Side-chain swaps in a nanobody against a Pseudomonas transcriptional regulator

The target, a transcriptional regulator from Pseudomonas: MSMAMTSQQQVEYLIGQVNALVGQIKLAKNSKGELGRIQAAEQLGHLRGYLTSLEHGGLILQQDGGRLHAALDRYAHFLKGHA

The starting nanobody, numbered sequentially along its chain: QVQLVESGGGLVQAGGSLRLSCAASGRINSRYVMGWFRQAPGKERDIVAAIILSNGKTYYADSVKGRFTISRDNAKNTVYLQMNSLKPEDTAVYYCNAENPLAESEEERLSWGQGTQVTVSS

In silico complex, binder last:
Amino acid sequence: MSMAMTSQQQVEYLIGQVNALVGQIKLAKNSKGELGRIQAAEQLGHLRGYLTSLEHGGLILQQDGGRLHAALDRYAHFLKGHA
Amino acid sequence: QVQLVESGGGLVQAGGSLRLSCAASGRINSRYVMGWFRQAPGKERDIVAAIILSNGKTYYADSVKGRFTISRDNAKNTVYLQMNSLKPEDTAVYYCNAENPLAESEEERLSWGQGTQVTVSS
Repeated sequence: MSMAMTSQQQVEYLIGQVNALVGQIKLAKNSKGELGRIQAAEQLGHLRGYLTSLEHGGLILQQDGGRLHAALDRYAHFLKGHA
Repeated sequence: QVQLVESGGGLVQAGGSLRLSCAASGRINSRYVMGWFRQAPGKERDIVAAIILSNGKTYYADSVKGRFTISRDNAKNTVYLQMNSLKPEDTAVYYCNAENPLAESEEERLSWGQGTQVTVSS
């Protein structure tokens, strides 16, 4: 077996990182700290890039990509609204 | 959509311990972030703790770090909150929460329990 991640493993990694981002956002809202919000925004940008790479490589189903884009957009909105 | 039922609340003296349980009646899997929130009278509902089911990583509000522990059992349909060294300011209704970030609608994304009262007396 390859030491590199398969496409399925990469998709599962991304899903896990979206869940971790949700945890970070929950804490950032509770702490009122700008640093936590900046860190969450930076992670969100990283995950968007990861998702785009999977899409360009044909490594993710269109439906799964769409759901992940919708989730990332939703949490981006939360961060911008200080919600 | 997951239905959540909290249990384990009650009256306890300061310094005491309680363990809250959150039983899920729908399937929870690696796509869920489970958490505990609390709401004191006249205040907003605030996060207490969260656990990421895909990797087990946990998060805690600063006010409870070192005193509270979130966990799940081997069946993965129940999440616990172990609360030690309780203080009067921990008095609140505690709510279990399940979030599926990939859900298509807000109603499917978030599920809340009915809450369980925790009262810590001096």

All structures and binding outcomes here come from computation, and none has been measured.

Going by predicted binding, is the binder swap I52M one to keep or toss? Toss; it worsens. In CDR2, I52 rests against the target's N19 and A20, but with methionine the complex cannot be modelled reliably. A longer, more flexible chain may fit this spot poorly.

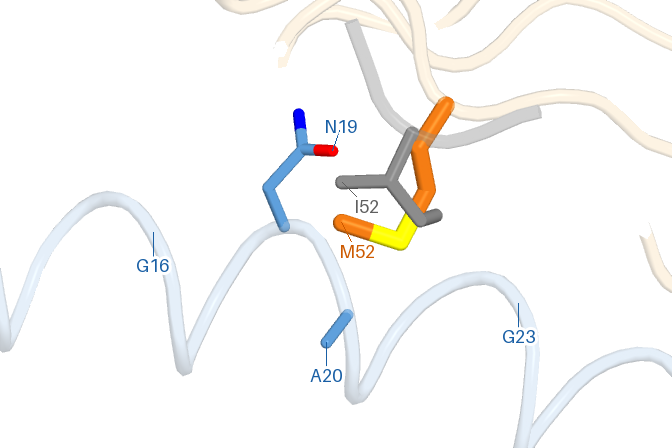
I52M near the target's N19 and A20, with the old side chain gray, the new one orange and target residues blue. In every panel, a dashed line is a polar contact in that particular model; the discussion ignores those that don't recur across predictions.

How is predicted binding affected by R31N? Positively, so this becomes the parent, the design later swaps build on. In CDR1, R31 has a backbone hydrogen bond to the target's N19, whereas asparagine only grazes I15 and N19. The binder's E99 gains contact with target V22, but these changes do not clearly explain the improvement.

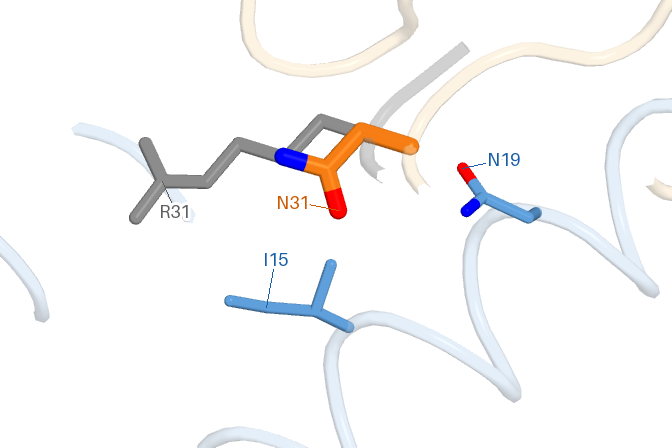
R31N beside the target's I15 and N19.

Can you tell how modelled binding shifts, if at all, with Y59F? It shifts upward, and the swap stays. This CDR2 ring lies against the target's G23 and L27, and without its hydroxyl it also reaches A20, a patch that probably suits a nonpolar ring. Elsewhere, binder D46 meets target N30, while binder E104 loses its salt bridge to target R67.

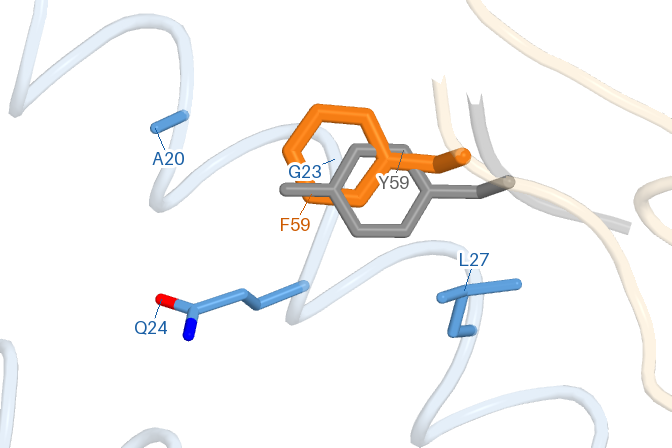
Y59F with the target's A20, G23, Q24 and L27.

Is N31S predicted to bind worse than the parent? Yes, worse, so N31 remains. Serine replaces asparagine's faint contacts with a backbone hydrogen bond to the target's N19. Arginine had that bond too and also trails asparagine, so the bond alone does not seem to decide this position.

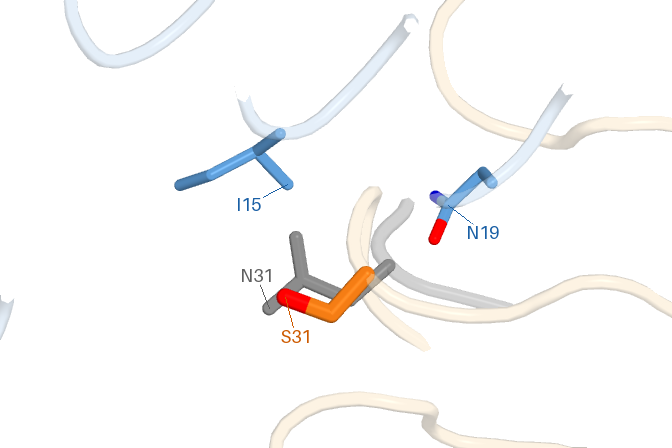
N31S beside the target's I15 and N19.

Does I52V raise, lower or preserve computed binding? It raises it, giving a new parent. Valine keeps isoleucine's contacts with the target's N19 and A20, and binder N31 gains a backbone hydrogen bond to N19. Being one carbon smaller may let the loops settle more comfortably against the helix.

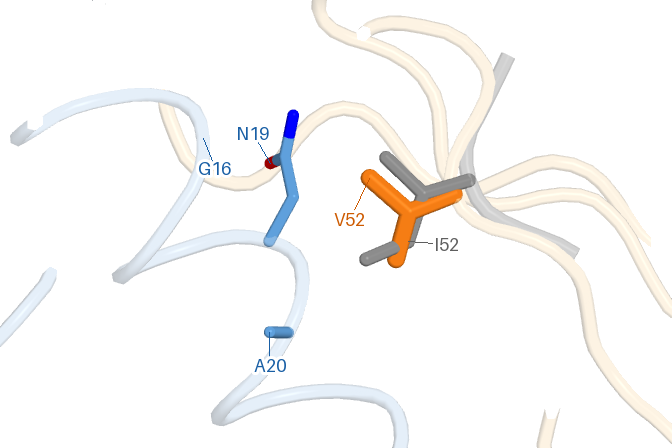
I52V near the target's G16, N19 and A20.

Keep or toss F59Y, as far as predicted binding goes? Toss; it worsens greatly. F59 now covers the target's A20, G23, Q24 and L27. Tyrosine hydrogen-bonds to the backbone of A20 but leaves L27, and the binder also loses N31's bond to N19 and D46's contact with N30. Accommodating the hydroxyl may pull the ring out of place.

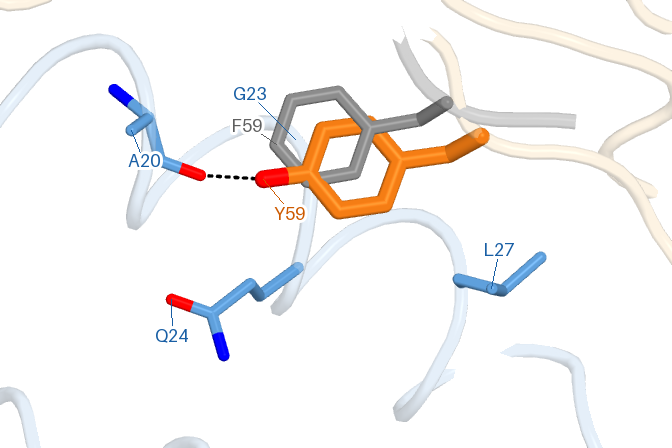
F59Y with the target's A20, G23, Q24 and L27.

What effect is F59T expected to have on binding? A strongly negative one, and F59 stays. Of the ring's target partners, threonine retains only L27, while binder V33 and E99 both lose target V22. A short polar side chain probably cannot span this stretch of helix.

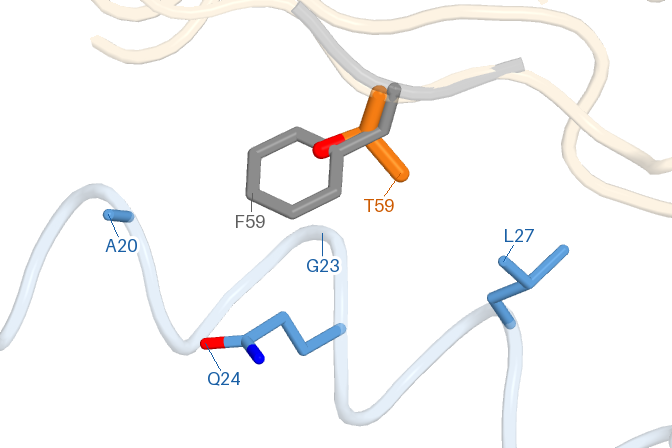
F59T with the target's A20, G23, Q24 and L27.

Which way, if any, does predicted binding shift with V52A? Downward, so the parent stands. Alanine still touches the target's N19 but no longer reaches A20. Trimming isoleucine to valine helps, but trimming further appears to leave a gap.

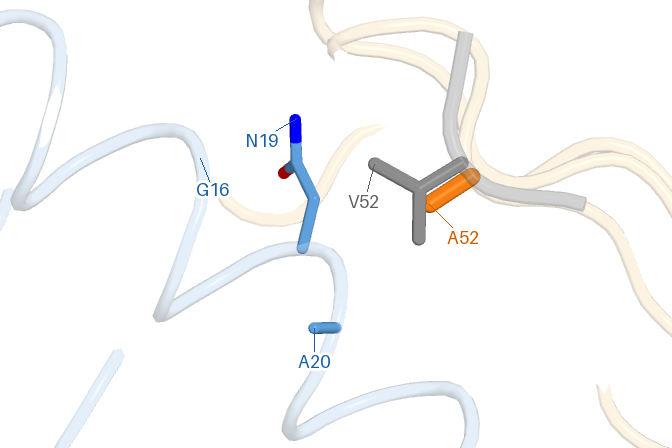
V52A near the target's G16, N19 and A20.

Does E99D bind worse than the parent in the model? Yes, far worse, and it is dropped. In CDR3, E99 forms a salt bridge with the target's K26, hydrogen-bonds to Y75 and leans on V22 and Y75. Aspartate keeps both polar links but trades that packing for contact with K26. Binder F37 also loses K26, and binder P101 loses Y75. Glutamate's length seems to matter even when the charge is kept.

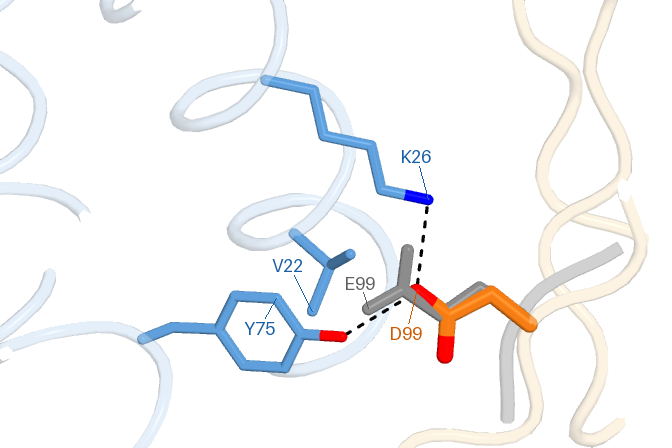
E99D among the target's V22, K26 and Y75.

Is L102N predicted to raise, lower or preserve binding? It lowers it sharply and is discarded. In CDR3, L102 nestles against the target's I15 and L68, and with asparagine no dependable binding arrangement emerges. A polar amide is probably a poor partner for these greasy side chains.

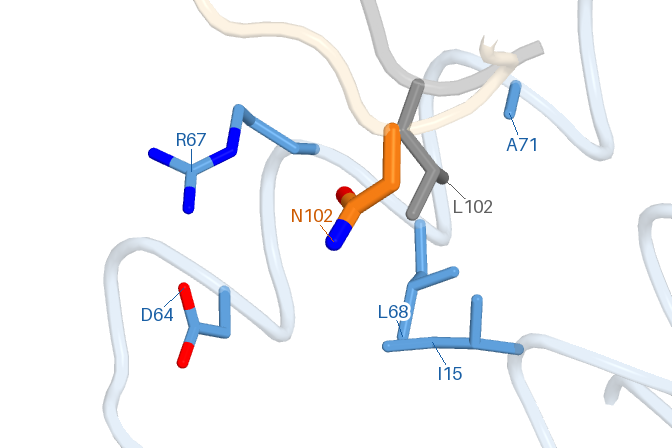
L102N near the target's I15, L68 and A71.

On predicted binding, is F59W a keep or a toss? A toss; binding worsens. Tryptophan touches the same target residues as phenylalanine, but binder V52 loses target A20 and binder D46 loses N30. The larger ring may nudge its neighbours away from the helix.

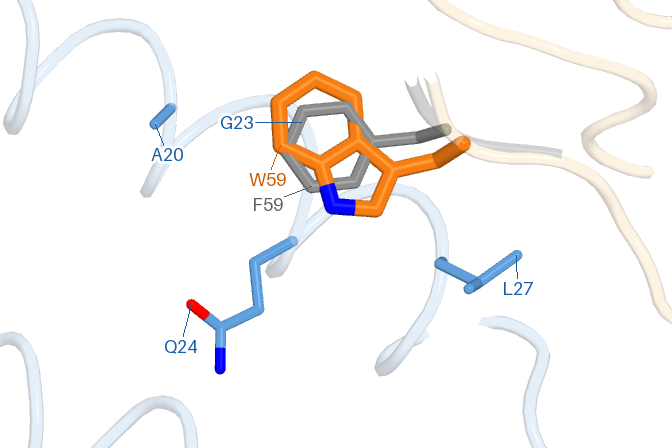
F59W with the target's A20, G23, Q24 and L27.

How does Y32L affect computed binding? Hardly at all, and the parent keeps Y32. This CDR1 tyrosine only brushes the target's N19, and leucine has no lasting contact. Binder K57 takes up target A20 as V52 lets go, and N31 loses its bond to N19. Side chain 32 appears peripheral to the interface.

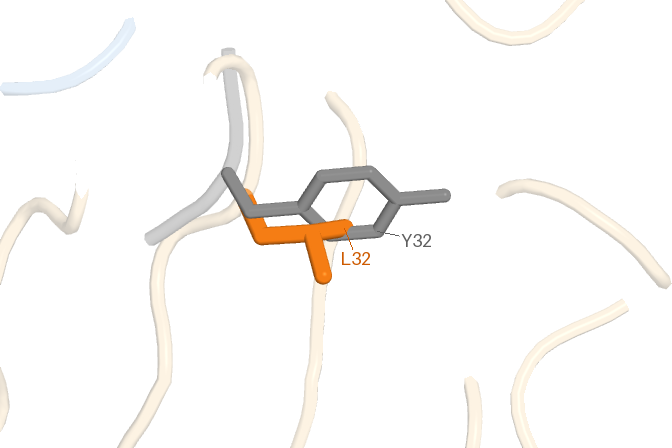
Y32L, with no target residue near enough to be drawn.

Can you say whether V33I shifts predicted binding? It shifts it upward and is carried forward. Like valine, isoleucine sits against the target's N19 and V22 from CDR1, and it adds a backbone hydrogen bond to N19, although binder E99 loses V22. The extra carbon may fill the space better and so position the backbone for that bond.

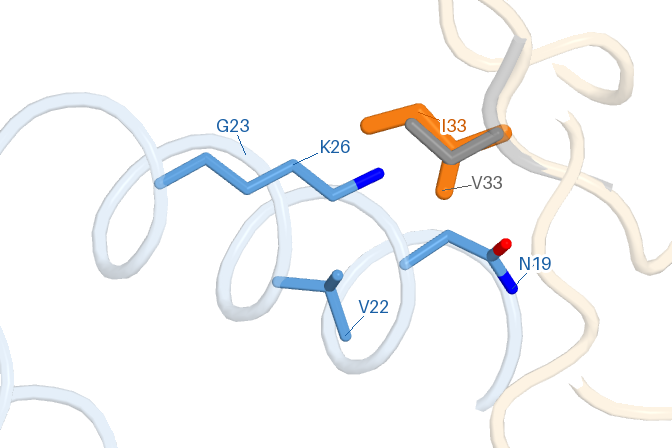
V33I near the target's N19, V22, G23 and K26.

Is L102S expected to bind worse than the parent? Yes, worse, so leucine stays. Serine keeps the target's L68 but loses I15. Binder E104 gains contact with target R67, yet I33 loses V22 and its bond to N19, and P101 loses Y75. As with asparagine, removing a hydrophobic anchor seems to unsettle the interface.

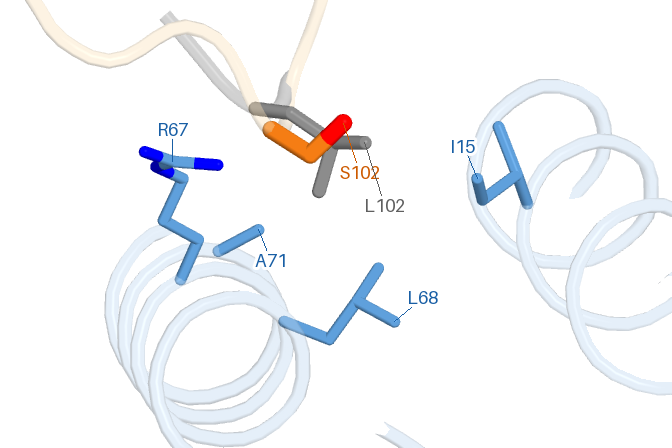
L102S near the target's I15, R67, L68 and A71.

Does E99T raise, lower or preserve modelled binding? It lowers it greatly and is set aside. Glutamate links the target's K26 and Y75, while the threonine variant cannot be placed on the target with any certainty. Short and uncharged, threonine cannot make the salt bridge and probably lacks the necessary reach.

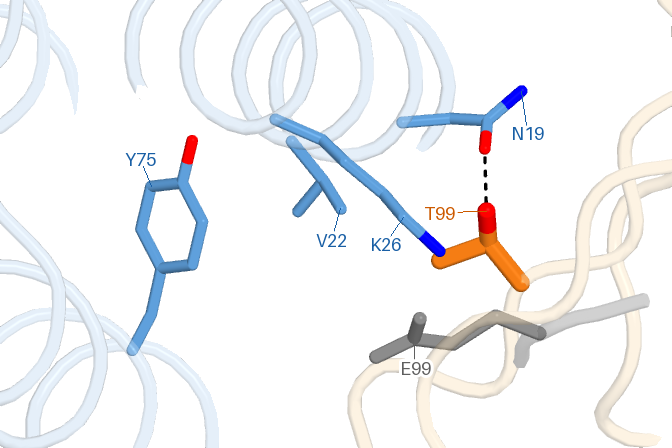
E99T among the target's V22, K26 and Y75.

With I33 in the parent, is E99D a keep or a toss for predicted binding? A toss; binding again worsens greatly. Aspartate retains the salt bridge to target K26 and the hydrogen bond to Y75, but not the packing against Y75. Binder P101 loses target V18 and Y75, and I33 loses its bond to N19. Holding the same polar partners with a shorter arm may distort CDR3.

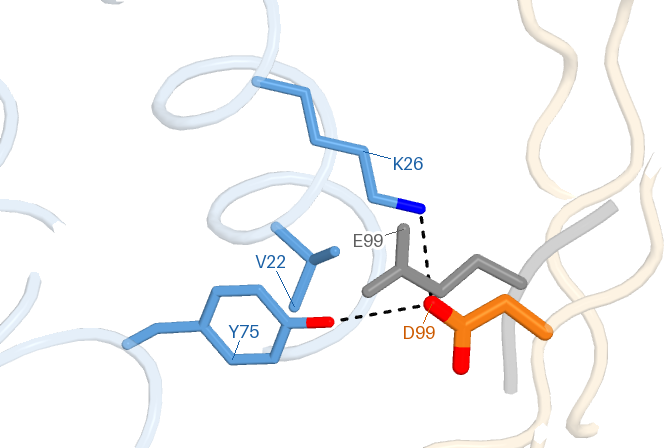
E99D among the target's V22, K26 and Y75.

How is predicted binding affected by R109E? Very negatively, so R109 remains. This CDR3 arginine lies against the target's R74 and F78, despite sharing R74's positive charge. Glutamate gains a salt bridge to R74 and a hydrogen bond to Y75 but gives up that packing, and the binder loses hydrogen bonds from I33 to N19 and from N97 to K26. Those losses apparently outweigh the better charge match.

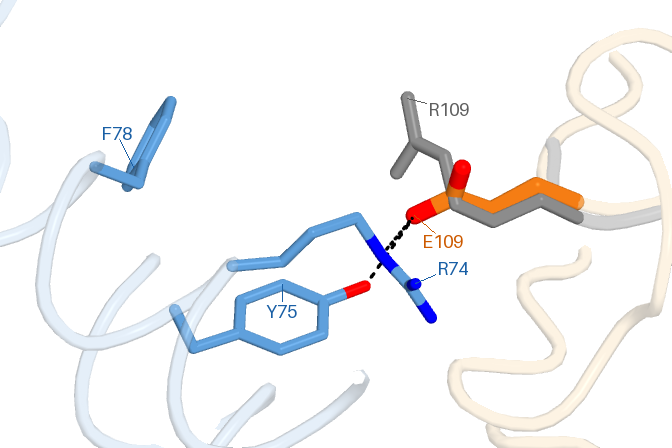
R109E beside the target's R74, Y75 and F78.

How, if at all, does computed binding shift with V52S? It shifts downward, and valine stays. Serine exchanges packing against the target's N19 and A20 for a hydrogen bond to N19. Binder E99 regains target V22, but I33 and P101 both lose N19. A small hydroxyl seems a poor substitute for valine's nonpolar bulk.

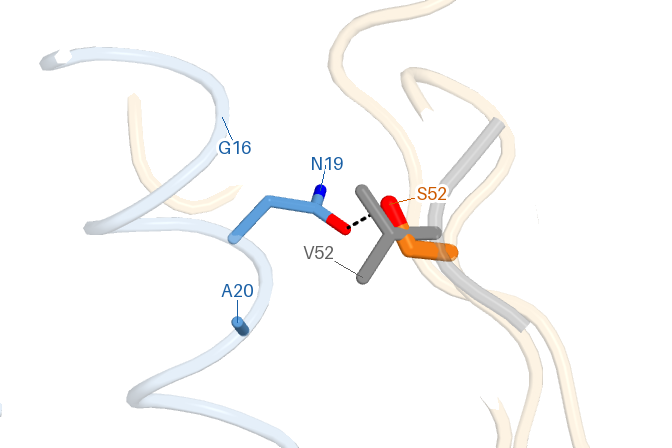
V52S near the target's G16, N19 and A20.

Is F59Y, made on the I33 parent, predicted to bind worse than that parent? Yes, far worse, and it is rejected. Phenylalanine spans the target's A20, G23, Q24 and L27, whereas tyrosine this time yields no trustworthy model of the complex. Every comparison of these two rings suggests the hydroxyl is unwelcome here.

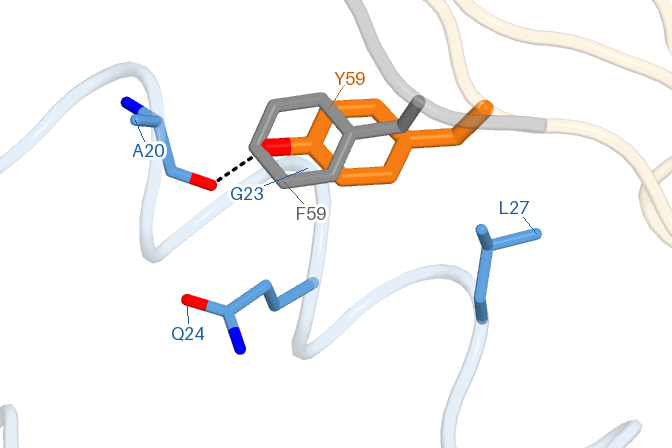
F59Y with the target's A20, G23, Q24 and L27.

The best design carries R31N, V33I, I52V and Y59F. Its interface is modelled with confidence, and it is predicted to bind far better than the start.

Its sequence: QVQLVESGGGLVQAGGSLRLSCAASGRINSNYIMGWFRQAPGKERDIVAAIVLSNGKTFYADSVKGRFTISRDNAKNTVYLQMNSLKPEDTAVYYCNAENPLAESEEERLSWGQGTQVTVSS

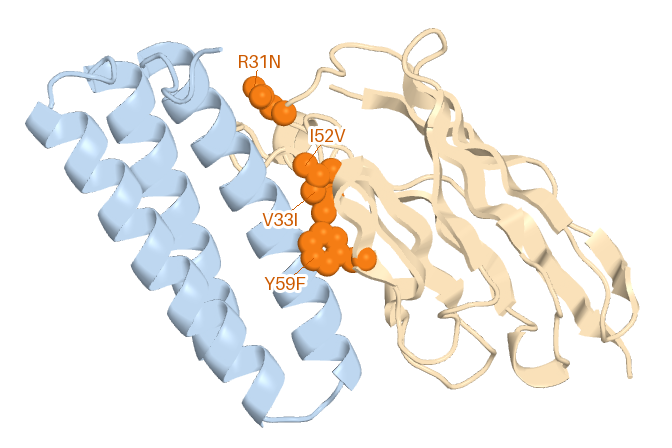
The final complex, with the target pale blue, the binder pale orange and side chains that differ from the start as orange spheres.

The predictions favor closely sized nonpolar side chains along the target helix from N19 to L27. That means phenylalanine at binder position 59, valine at 52 and isoleucine at 33. Asparagine is preferred at 31, for unclear reasons, while 32 tolerates leucine. In CDR3, they favor a full-length glutamate at 99 to link target K26 and Y75, leucine at 102 against I15 and L68, and arginine over glutamate at 109 beside R74 and F78. Binder F37, I47, N97 and P101 also line the interface, though no round tests them.

The predictions disfavor a hydroxyl or larger ring at 59, anything longer or smaller than valine among the residues tried at 52, shortening 99, and polar residues at 102. On this target, a new hydrogen bond or salt bridge is not expected to pay when it costs existing packing.